The target was SsrA-binding protein.

Target sequence (its residues carry no prefix): MRIADNKKAIFNYHIEERFEAGMVLEGWEVKSVREGKVQLTDGYVVIRGGELFIIGCQINPLGTASTHVRPDSVRTKKLLMHKDEIRRLVGKVEQKGFTLVPLNMHWKAGKVKCEIGLAKGKGEHDKRDTIKDREGKREVERAMKSRSR

Starting antibody Fv (heavy chain H: and light chain L:, each numbered sequentially): VH: EVQLQESGPSLVKPSQTLSLTCSVTGDSITNDSWSWIRKFPGNKLEYMGYINYDGGTVYHPSLKSRISITRDTSKNQYYLQLNSVTTEDTATYYCASKRGDVWGAGTTVTVSS VL: DIVLTQSPATLSVTPGDSVSLSCRASQSVDLNLHWYQQKSHESPRLLIKYADIRESGIPSRFSGSGSGTDFTLSINSVETEDFGMYFCQQSHQNPYTFGGGTKLEIK

Here is the predicted structure of the unmutated complex.
Amino acid sequence: MRIADNKKAIFNYHIEERFEAGMVLEGWEVKSVREGKVQLTDGYVVIRGGELFIIGCQINPLGTASTHVRPDSVRTKKLLMHKDEIRRLVGKVEQKGFTLVPLNMHWKAGKVKCEIGLAKGKGEHDKRDTIKDREGKREVERAMKSRSR
Amino acid sequence: EVQLQESGPSLVKPSQTLSLTCSVTGDSITNDSWSWIRKFPGNKLEYMGYINYDGGTVYHPSLKSRISITRDTSKNQYYLQLNSVTTEDTATYYCASKRGDVWGAGTTVTVSS
Amino acid sequence: DIVLTQSPATLSVTPGDSVSLSCRASQSVDLNLHWYQQKSHESPRLLIKYADIRESGIPSRFSGSGSGTDFTLSINSVETEDFGMYFCQQSHQNPYTFGGGTKLEIK
């Protein structure tokens, strides 16, 4: 069952591959997730020290939790994925022009899951880089496209 | 392309209410969260607060008693209201996406007798 | 409030130089540190988000690093359009705060 979608990721990126990860959430966050108080549009997935984290994923506290001065509705959240899958993902992310973005959050077997996309920017951002740095970026971009096909 | 434009008075008298409008084009304001940020003389920036995609608000604690950020989804606009202004509220006011990737041009507001 | 201290206050450099700008937080902000550029009479421009993620359209000569309390914005081979003010900003806890800025100016 779907909790939240990252609509801007789909508009802004070509999604090359999709991966599923668990999420480590605090108790108040799980309650907020059940009420749909989640926004993923600012989110990114990073790899640090061989582990996955989601940054910028907004989970707003419920009204009763608003009296808790918890520091950050966008706190960094750990994602759970097998180490072998993380190693494979590291290899893919090291290719130039790719980033990791959260695509959605959903329930699976009573647990919160996050689908992650290996993403490359669309259209106008590529044009903007080309305009700024035409000759060098054009040659690098051609090499990158040849590698990724 | 998302664009933001501030509008409102350039001069406000002390003790009055400062009211600014941000007009958003290129996206629905319900698809994102939106901020008000101001720059004081001397290049100090202050993050005043934001309105979330669901209409909830978060304010700078020092402004909480006199700030209001609201929106009108049918006009695709969001608003700043700052009550009981003093000369210390003289600044350039910006509307921006909460992510900070899109900003308005800014509007300078002077609070003076 | 989390105080962000930027140093140096002013950097005078020649185009082609490489520079590093420092931002130090009074307490950990995790990865929730962002860098902006503001030129005279312009709005702030987001350069780096979440410590080291370059915003789309930002030249590759800009890079960020750090976590926790110590953060660095690096500009490899400064170009003439890079002169202006640079601010860091944290989104770890309310109120969100900005650093005092570093002015990058031509030597």

All structures here were predicted, and every outcome reflects a computed assessment of the interface rather than a measurement.

Step 1 tried L:Tyr50→Ile in CDR-L2. The starting design had no reliably predicted placement on the target, so no contacts could be assigned to the tyrosine. The variant ranked worse and was dropped. Its placement was also uncertain, leaving no structural account of why trading an aromatic ring and hydroxyl for a branched aliphatic group hurt.

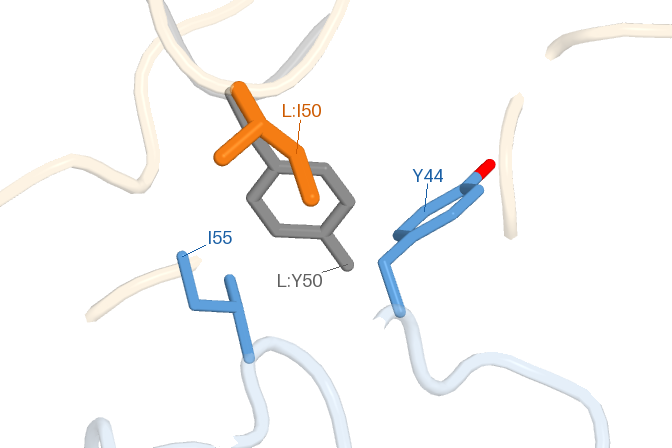
L:Tyr50→Ile near Tyr44 and Ile55, with the old binder laid onto the new pose, the old side chain in gray, the new one in orange and target residues in blue. Throughout, dashed lines are the polar contacts of just the one model drawn; the discussion ignores those that don't recur across predictions.

Step 2 made L:Ile53→Thr in the same loop, again at a residue with no known partners. This ranked worse than the starting design. Threonine is smaller and more polar and may have offered less hydrophobic surface, but the binder's position remained too doubtful to tell.

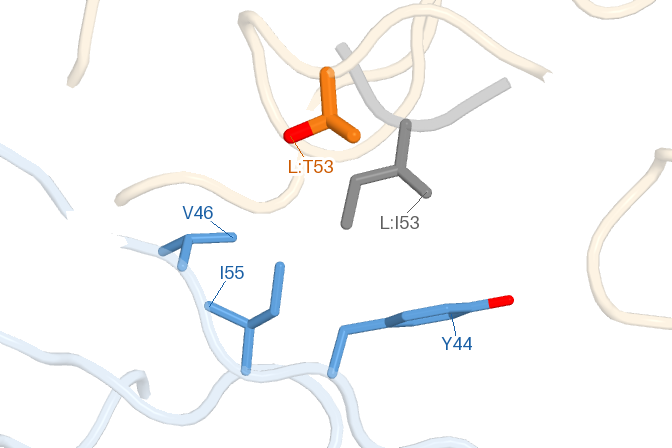
L:Ile53→Thr, shown with Tyr44, Val46 and Ile55.

Step 3 turned to CDR-H2 with H:Tyr53→Arg, exchanging an aromatic residue of unknown contacts for a long, positive one. The result was a worse ranking, so the starting design remained the running best. No trustworthy complex emerged to explain it.

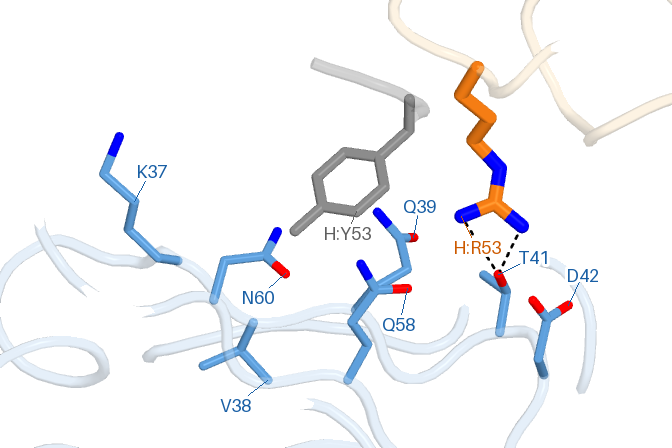
H:Tyr53→Arg, shown with Lys37, Val38, Gln39, Thr41, Asp42, Gln58 and Asn60.

In step 4, H:Asn52→Gln lengthened a CDR-H2 amide by one methylene. The asparagine's partners were likewise unknown. The variant ranked about the same, still lacked a dependable placement, and was not kept.

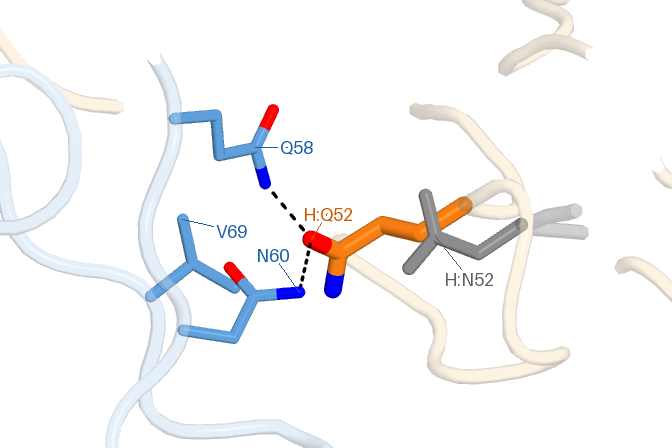
H:Asn52→Gln, shown with Gln58, Asn60 and Val69.

Step 5 tested H:Tyr53→Phe, removing only the hydroxyl from the tyrosine, whose contacts were still undefined. It ranked better and became the running best. The complex was now predicted with confidence, with the phenyl ring resting against Lys37, Val38, Gln39, Gln58 and Asn60, all in target loops. These residues are mostly polar, but their carbon atoms can form a bed for a flat ring. The site probably preferred a nonpolar ring to one with a hydroxyl to accommodate, which would also fit the poorer showing of arginine.

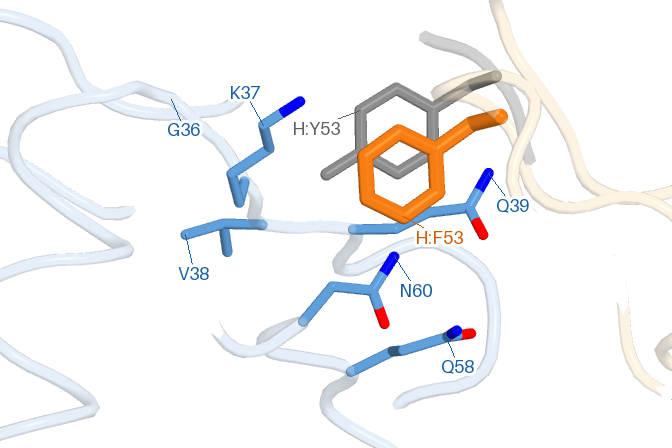
H:Tyr53→Phe among Gly36, Lys37, Val38, Gln39, Gln58 and Asn60.

Step 6 combined H:Asn52→Asp and H:Asp54→Lys on either side of that ring. H:Asn52 had hydrogen-bonded to Gln58, while H:Asp54 had lain against Lys37, formed a salt bridge with it and hydrogen-bonded to Asn60. The pair ranked worse than the running best, and the placement became uncertain again. A lysine facing Lys37 would turn attraction into repulsion, and aspartate lacks the amide donor of asparagine. Either mutation could have been responsible.

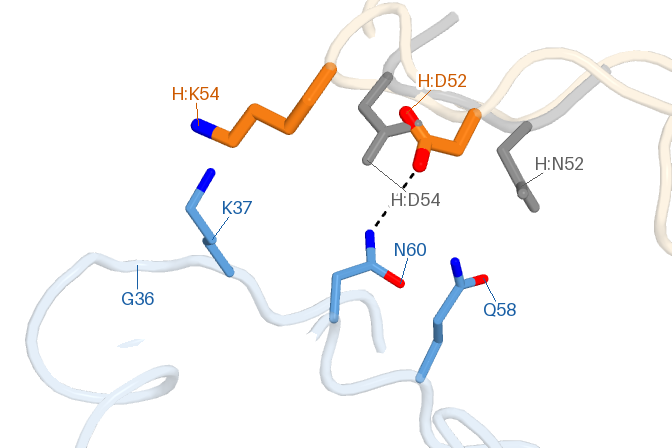
H:Asp54→Lys and H:Asn52→Asp, shown with Gly36, Lys37, Gln58 and Asn60.

Step 7 paired H:Asp54→Ser with L:Ser56→Ala in CDR-L2. The aspartate had been engaging Lys37 and Asn60, whereas the serine only grazed Asn12 and Lys122. This combination ranked worse and was set aside. No reliable new contacts could be read. Loss of the negative charge beside Lys37 was a plausible cause, shared with step 6, although the removal of the serine hydroxyl may also have mattered.

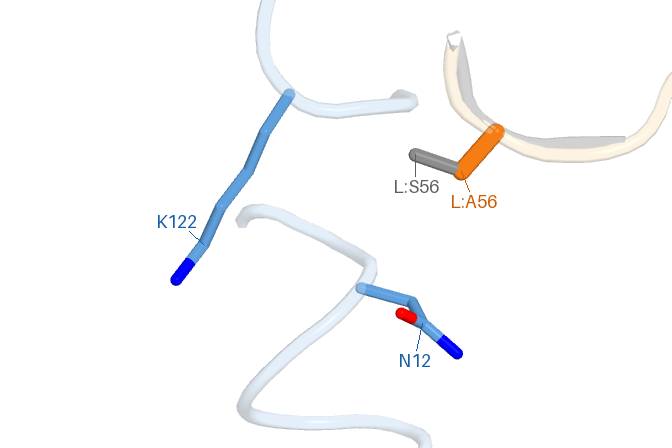
L:Ser56→Ala near Asn12 and Lys122, with the variant laid onto the earlier design's pose.

Step 8 introduced H:Ser33→His in CDR-H1, where the serine had made only slight contact with Gln39 and Gln58. The design ranked far worse, and the prediction no longer settled on a binding position. A small residue that contributes little directly can still occupy a tight space, and the imidazole ring probably did not fit between the binder and these target loops.

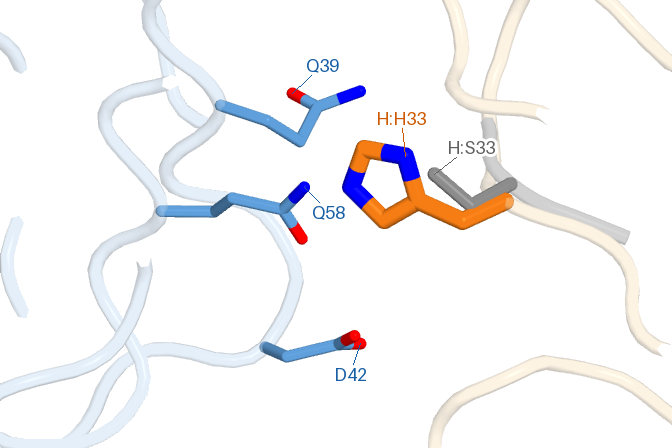
H:Ser33→His, shown with Gln39, Asp42 and Gln58.

Step 9 brought together H:Asp32→Glu in CDR-H1 and L:Asn32→Phe in CDR-L1. The aspartate had sat near Asp42, another negative residue, and the asparagine had no consistent partner. The variant ranked far better, and both mutations were carried forward. The binder shifted on the target, with H:Glu32 hydrogen-bonding to Thr41 and L:Phe32 lying against Val74. L:Tyr50 also came to rest on Asp42 and hydrogen-bond to it. The longer acid may have eased the repulsion while the phenyl ring added hydrophobic contact, but their shares of the gain could not be separated.

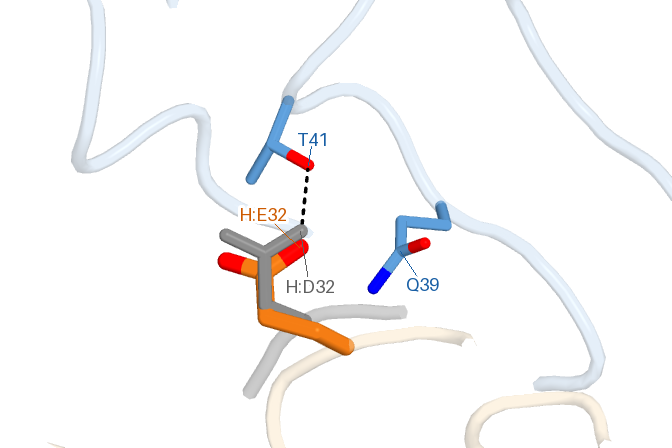
H:Asp32→Glu, shown with Gln39 and Thr41.

Step 10 was L:Tyr50→Trp. By then the tyrosine hydrogen-bonded to Asp42 and nestled against Asp42, Tyr44, Ile55 and Gly56. Tryptophan ranked far worse and was rejected. The complex lost its well-defined arrangement. Indole is larger than a phenol and puts its donor in a different place, so the site seemed to need tyrosine's particular shape and hydroxyl. That reading also fitted the earlier result with isoleucine.

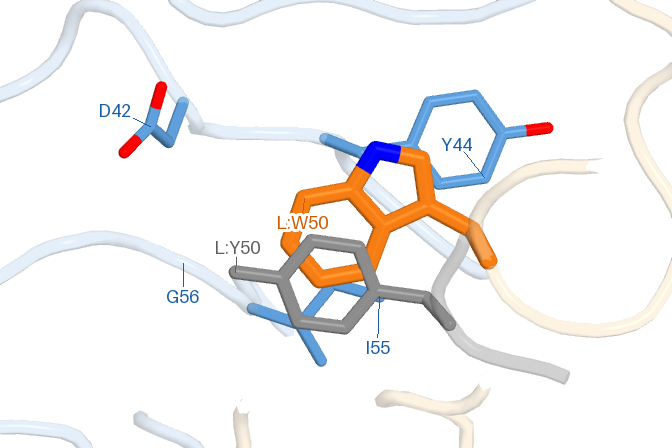
L:Tyr50→Trp, shown with Asp42, Tyr44, Ile55 and Gly56.

Step 11 made H:Asn31→Asp in CDR-H1 and L:Glu55→Met in CDR-L2. The asparagine had hydrogen-bonded to Gln39 through its own backbone, and the glutamate had no persistent contact. Together they ranked better, giving a new running best. H:Asp31 kept the backbone bond and added a salt bridge to Lys7, while L:Met55 leaned on Tyr44.

The binder moved again. H:Asp27 paired with Lys8, L:Phe32 reached Ile55, and L:Ser56 hydrogen-bonded to the backbone of Asn12, although L:Tyr50 no longer rested on Asp42. An acid near the target's N-terminal lysines and a flexible nonpolar chain beside an aromatic ring both made chemical sense, and either could have driven the gain.

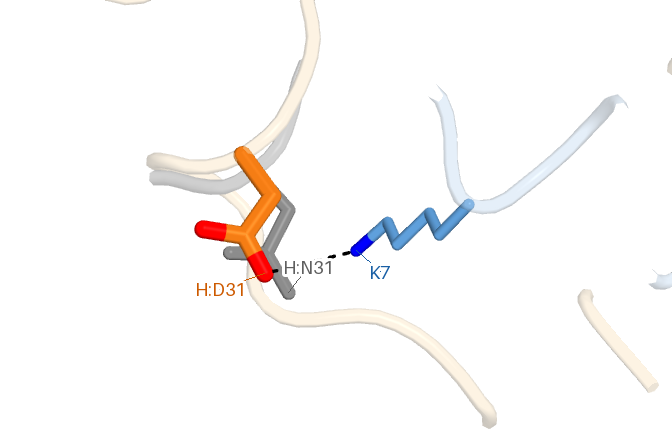
H:Asn31→Asp, shown with Lys7.

Step 12 changed CDR-L1 with L:Asp30→Gln and L:Phe32→Pro. The aspartate had formed a salt bridge with Arg48, and the phenylalanine had covered Ile55 and Val74. A far worse ranking followed, and neither mutation was kept. L:Gln30 merely brushed Thr76, and L:Pro32 had no lasting contact. L:Asp52 took over the pairing with Arg48, but L:Leu31 left Ile55, and the hydrogen bonds from L:Tyr50 and L:Ser56 to the backbones of Asp42 and Asn12 disappeared. The replacement salt bridge apparently could not make up for the lost hydrophobic contact and hydrogen bonds, and proline may also have distorted the loop.

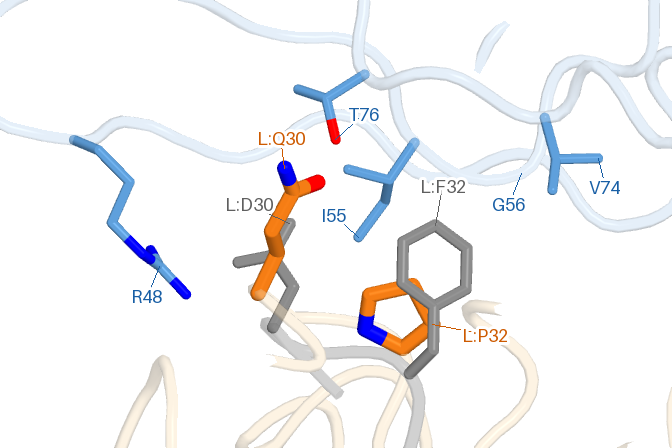
L:Phe32→Pro and L:Asp30→Gln, shown with Arg48, Ile55, Gly56, Val74 and Thr76.

Step 13 tried H:Asp54→Glu with L:Met55→Val. The aspartate had held a salt bridge to Lys37 and a hydrogen bond to Asn60, and the methionine had touched Tyr44. Against the running best, this ranked worse. H:Glu54 preserved both polar interactions and lay along Lys37, but L:Val55 made no regular contact. L:Tyr50 settled back onto Asp42 while losing its bond to that residue's backbone, and H:Asn52 lost its bond to Gln58. Valine was perhaps too short to reach Tyr44, or the longer acid may have disturbed its CDR-H2 neighbor.

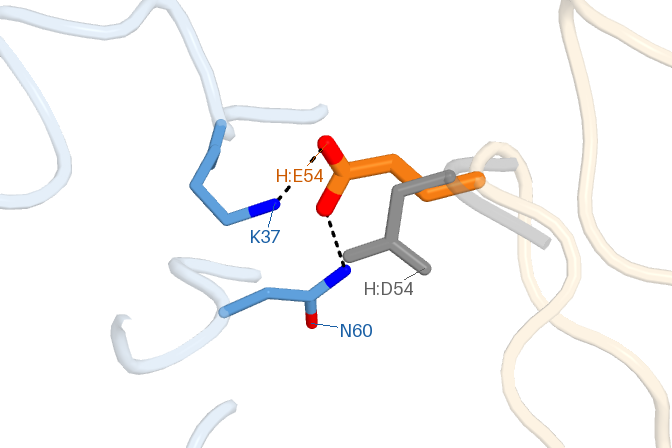
H:Asp54→Glu, shown with Lys37 and Asn60.

Step 14 joined L:Leu31→Trp in CDR-L1 with L:Tyr50→Thr. Both original residues had contacted Ile55, and the tyrosine had also lain against Tyr44 and hydrogen-bonded to the side chain and backbone of Asp42. The double mutant ranked far worse, with no credible placement on the target. Threonine has a hydroxyl but probably could not span the distance to Asp42 or replace the ring. Tryptophan may have crowded the area around Ile55, though it was not tested alone at this position.

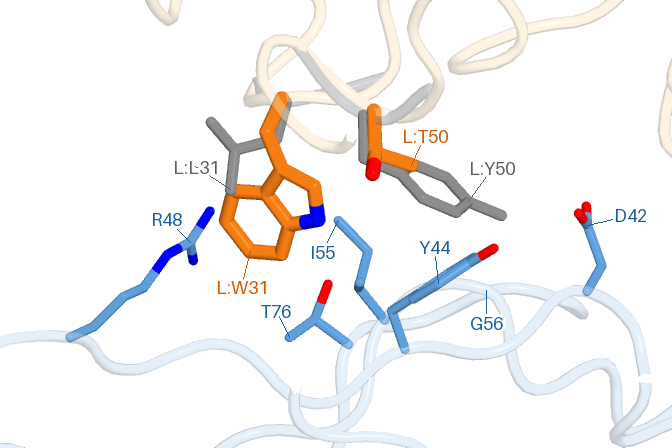
L:Tyr50→Thr and L:Leu31→Trp near Asp42, Tyr44, Arg48, Ile55, Gly56 and Thr76, with the variant laid onto the earlier design's pose.

Step 15 applied H:Phe53→Asp and, in CDR-H3, H:Arg99→Gln. The phenylalanine had occupied its bed of Lys37, Val38, Gln39, Gln58 and Asn60. The arginine had pressed against Lys8, Thr41 and Asp42 and hydrogen-bonded to the Thr41 backbone, despite sharing a positive charge with Lys8. The variant ranked far worse and was discarded.

H:Asp53 retained only a glancing contact with Gln39, whereas H:Gln99 kept the arginine's neighbors and hydrogen-bonded to Thr41. Lys8 gained salt bridges to H:Glu32 and H:Asp101 but lost the one to H:Asp27. The H:Glu32 bond to Thr41 and the H:Asp54 bridge to Lys37 also broke. Losing the ring looked the likelier cause, in line with the other variants at H:53, and relieving the repulsion at Lys8 did not rescue the pair.

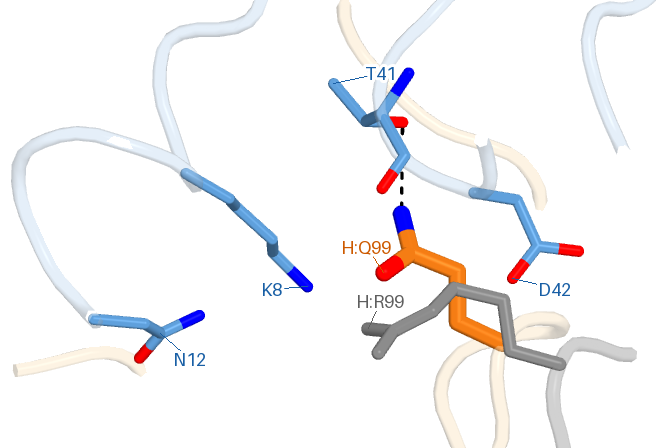
H:Arg99→Gln, shown with Lys8, Asn12, Thr41 and Asp42.

Step 16 made L:Pro95→Lys in CDR-L3, where the proline had no stable contact with the target. This ranked better and became the running best. The lysine made no stable contact either, but its neighbors did: L:Gln93 came against Asp72, and L:Asn94 hydrogen-bonded to Ser73 and touched Val74. L:Ser56 meanwhile lost its hold on Asn12. The effect seemed indirect, possibly because removing proline's backbone constraint let CDR-L3 approach the target loop.

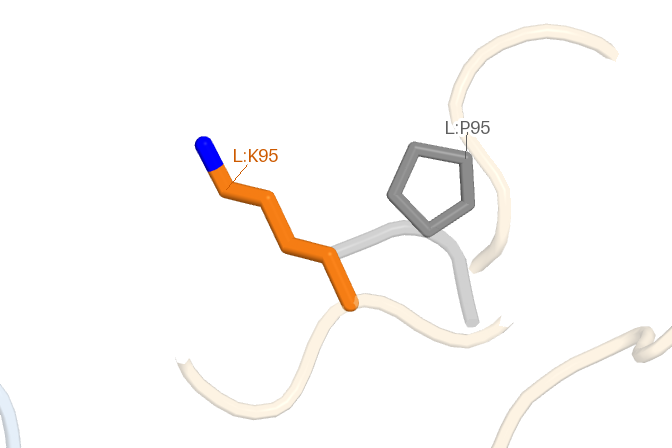
L:Pro95→Lys, with no target residue close enough to be drawn.

The best design overall carried H:Asn31→Asp, H:Asp32→Glu, H:Tyr53→Phe, L:Asn32→Phe, L:Glu55→Met and L:Pro95→Lys. It ranked far better than the start, and its interface was predicted with confidence.

Final sequence: VH: EVQLQESGPSLVKPSQTLSLTCSVTGDSITDESWSWIRKFPGNKLEYMGYINFDGGTVYHPSLKSRISITRDTSKNQYYLQLNSVTTEDTATYYCASKRGDVWGAGTTVTVSS VL: DIVLTQSPATLSVTPGDSVSLSCRASQSVDLFLHWYQQKSHESPRLLIKYADIRMSGIPSRFSGSGSGTDFTLSINSVETEDFGMYFCQQSHQNKYTFGGGTKLEIK

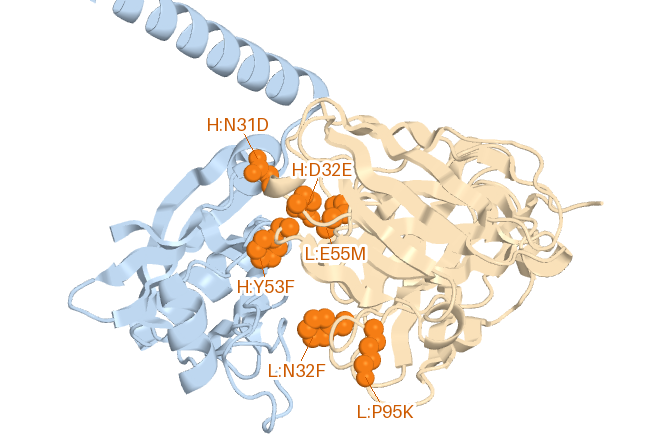
The whole final complex, with the target in pale blue, the binder in pale orange and the side chains that differ from the start as orange spheres.

The predictions favored a binder built around aromatic side chains in two regions. On the heavy chain, H:53 needed a nonpolar ring against Lys37, Val38, Gln39, Gln58 and Asn60, with phenylalanine preferred to tyrosine. On the light chain, L:50 needed tyrosine, whose ring met Tyr44, Ile55 and Gly56 while it hydrogen-bonded to Asp42. Hydrophobic residues extended that patch, with L:Leu31 on Ile55, L:Phe32 on Ile55 and Val74, and L:Ile53 on Tyr44.

Around these, the favored design matched the target's charges: H:Asp27 with Lys8, L:Asp30 with Arg48, and the framework residue L:Lys49 with Asp42. Hydrogen bonds ran from H:Glu32 to Thr41, from H:Asn52 and H:Lys98 to Gln58, and from H:Asp54 to Asn60. H:Arg99 lay across Lys8, Thr41 and Asp42, and a CDR-L3 without proline at L:95 reached Asp72, Ser73 and Val74. H:Asp31 and L:Met55 arrived in a better-ranked pair, but their respective contacts with Lys7 and Tyr44 did not persist in the final model, so their roles were less certain.

The predictions argued against bulk at H:33, a charged residue at H:53, and swapping L:Tyr50 for either a larger ring or a smaller side chain. Replacing H:Asp54 or stripping CDR-L1 of its acid and ring also fared poorly, though those changes were only tested in pairs.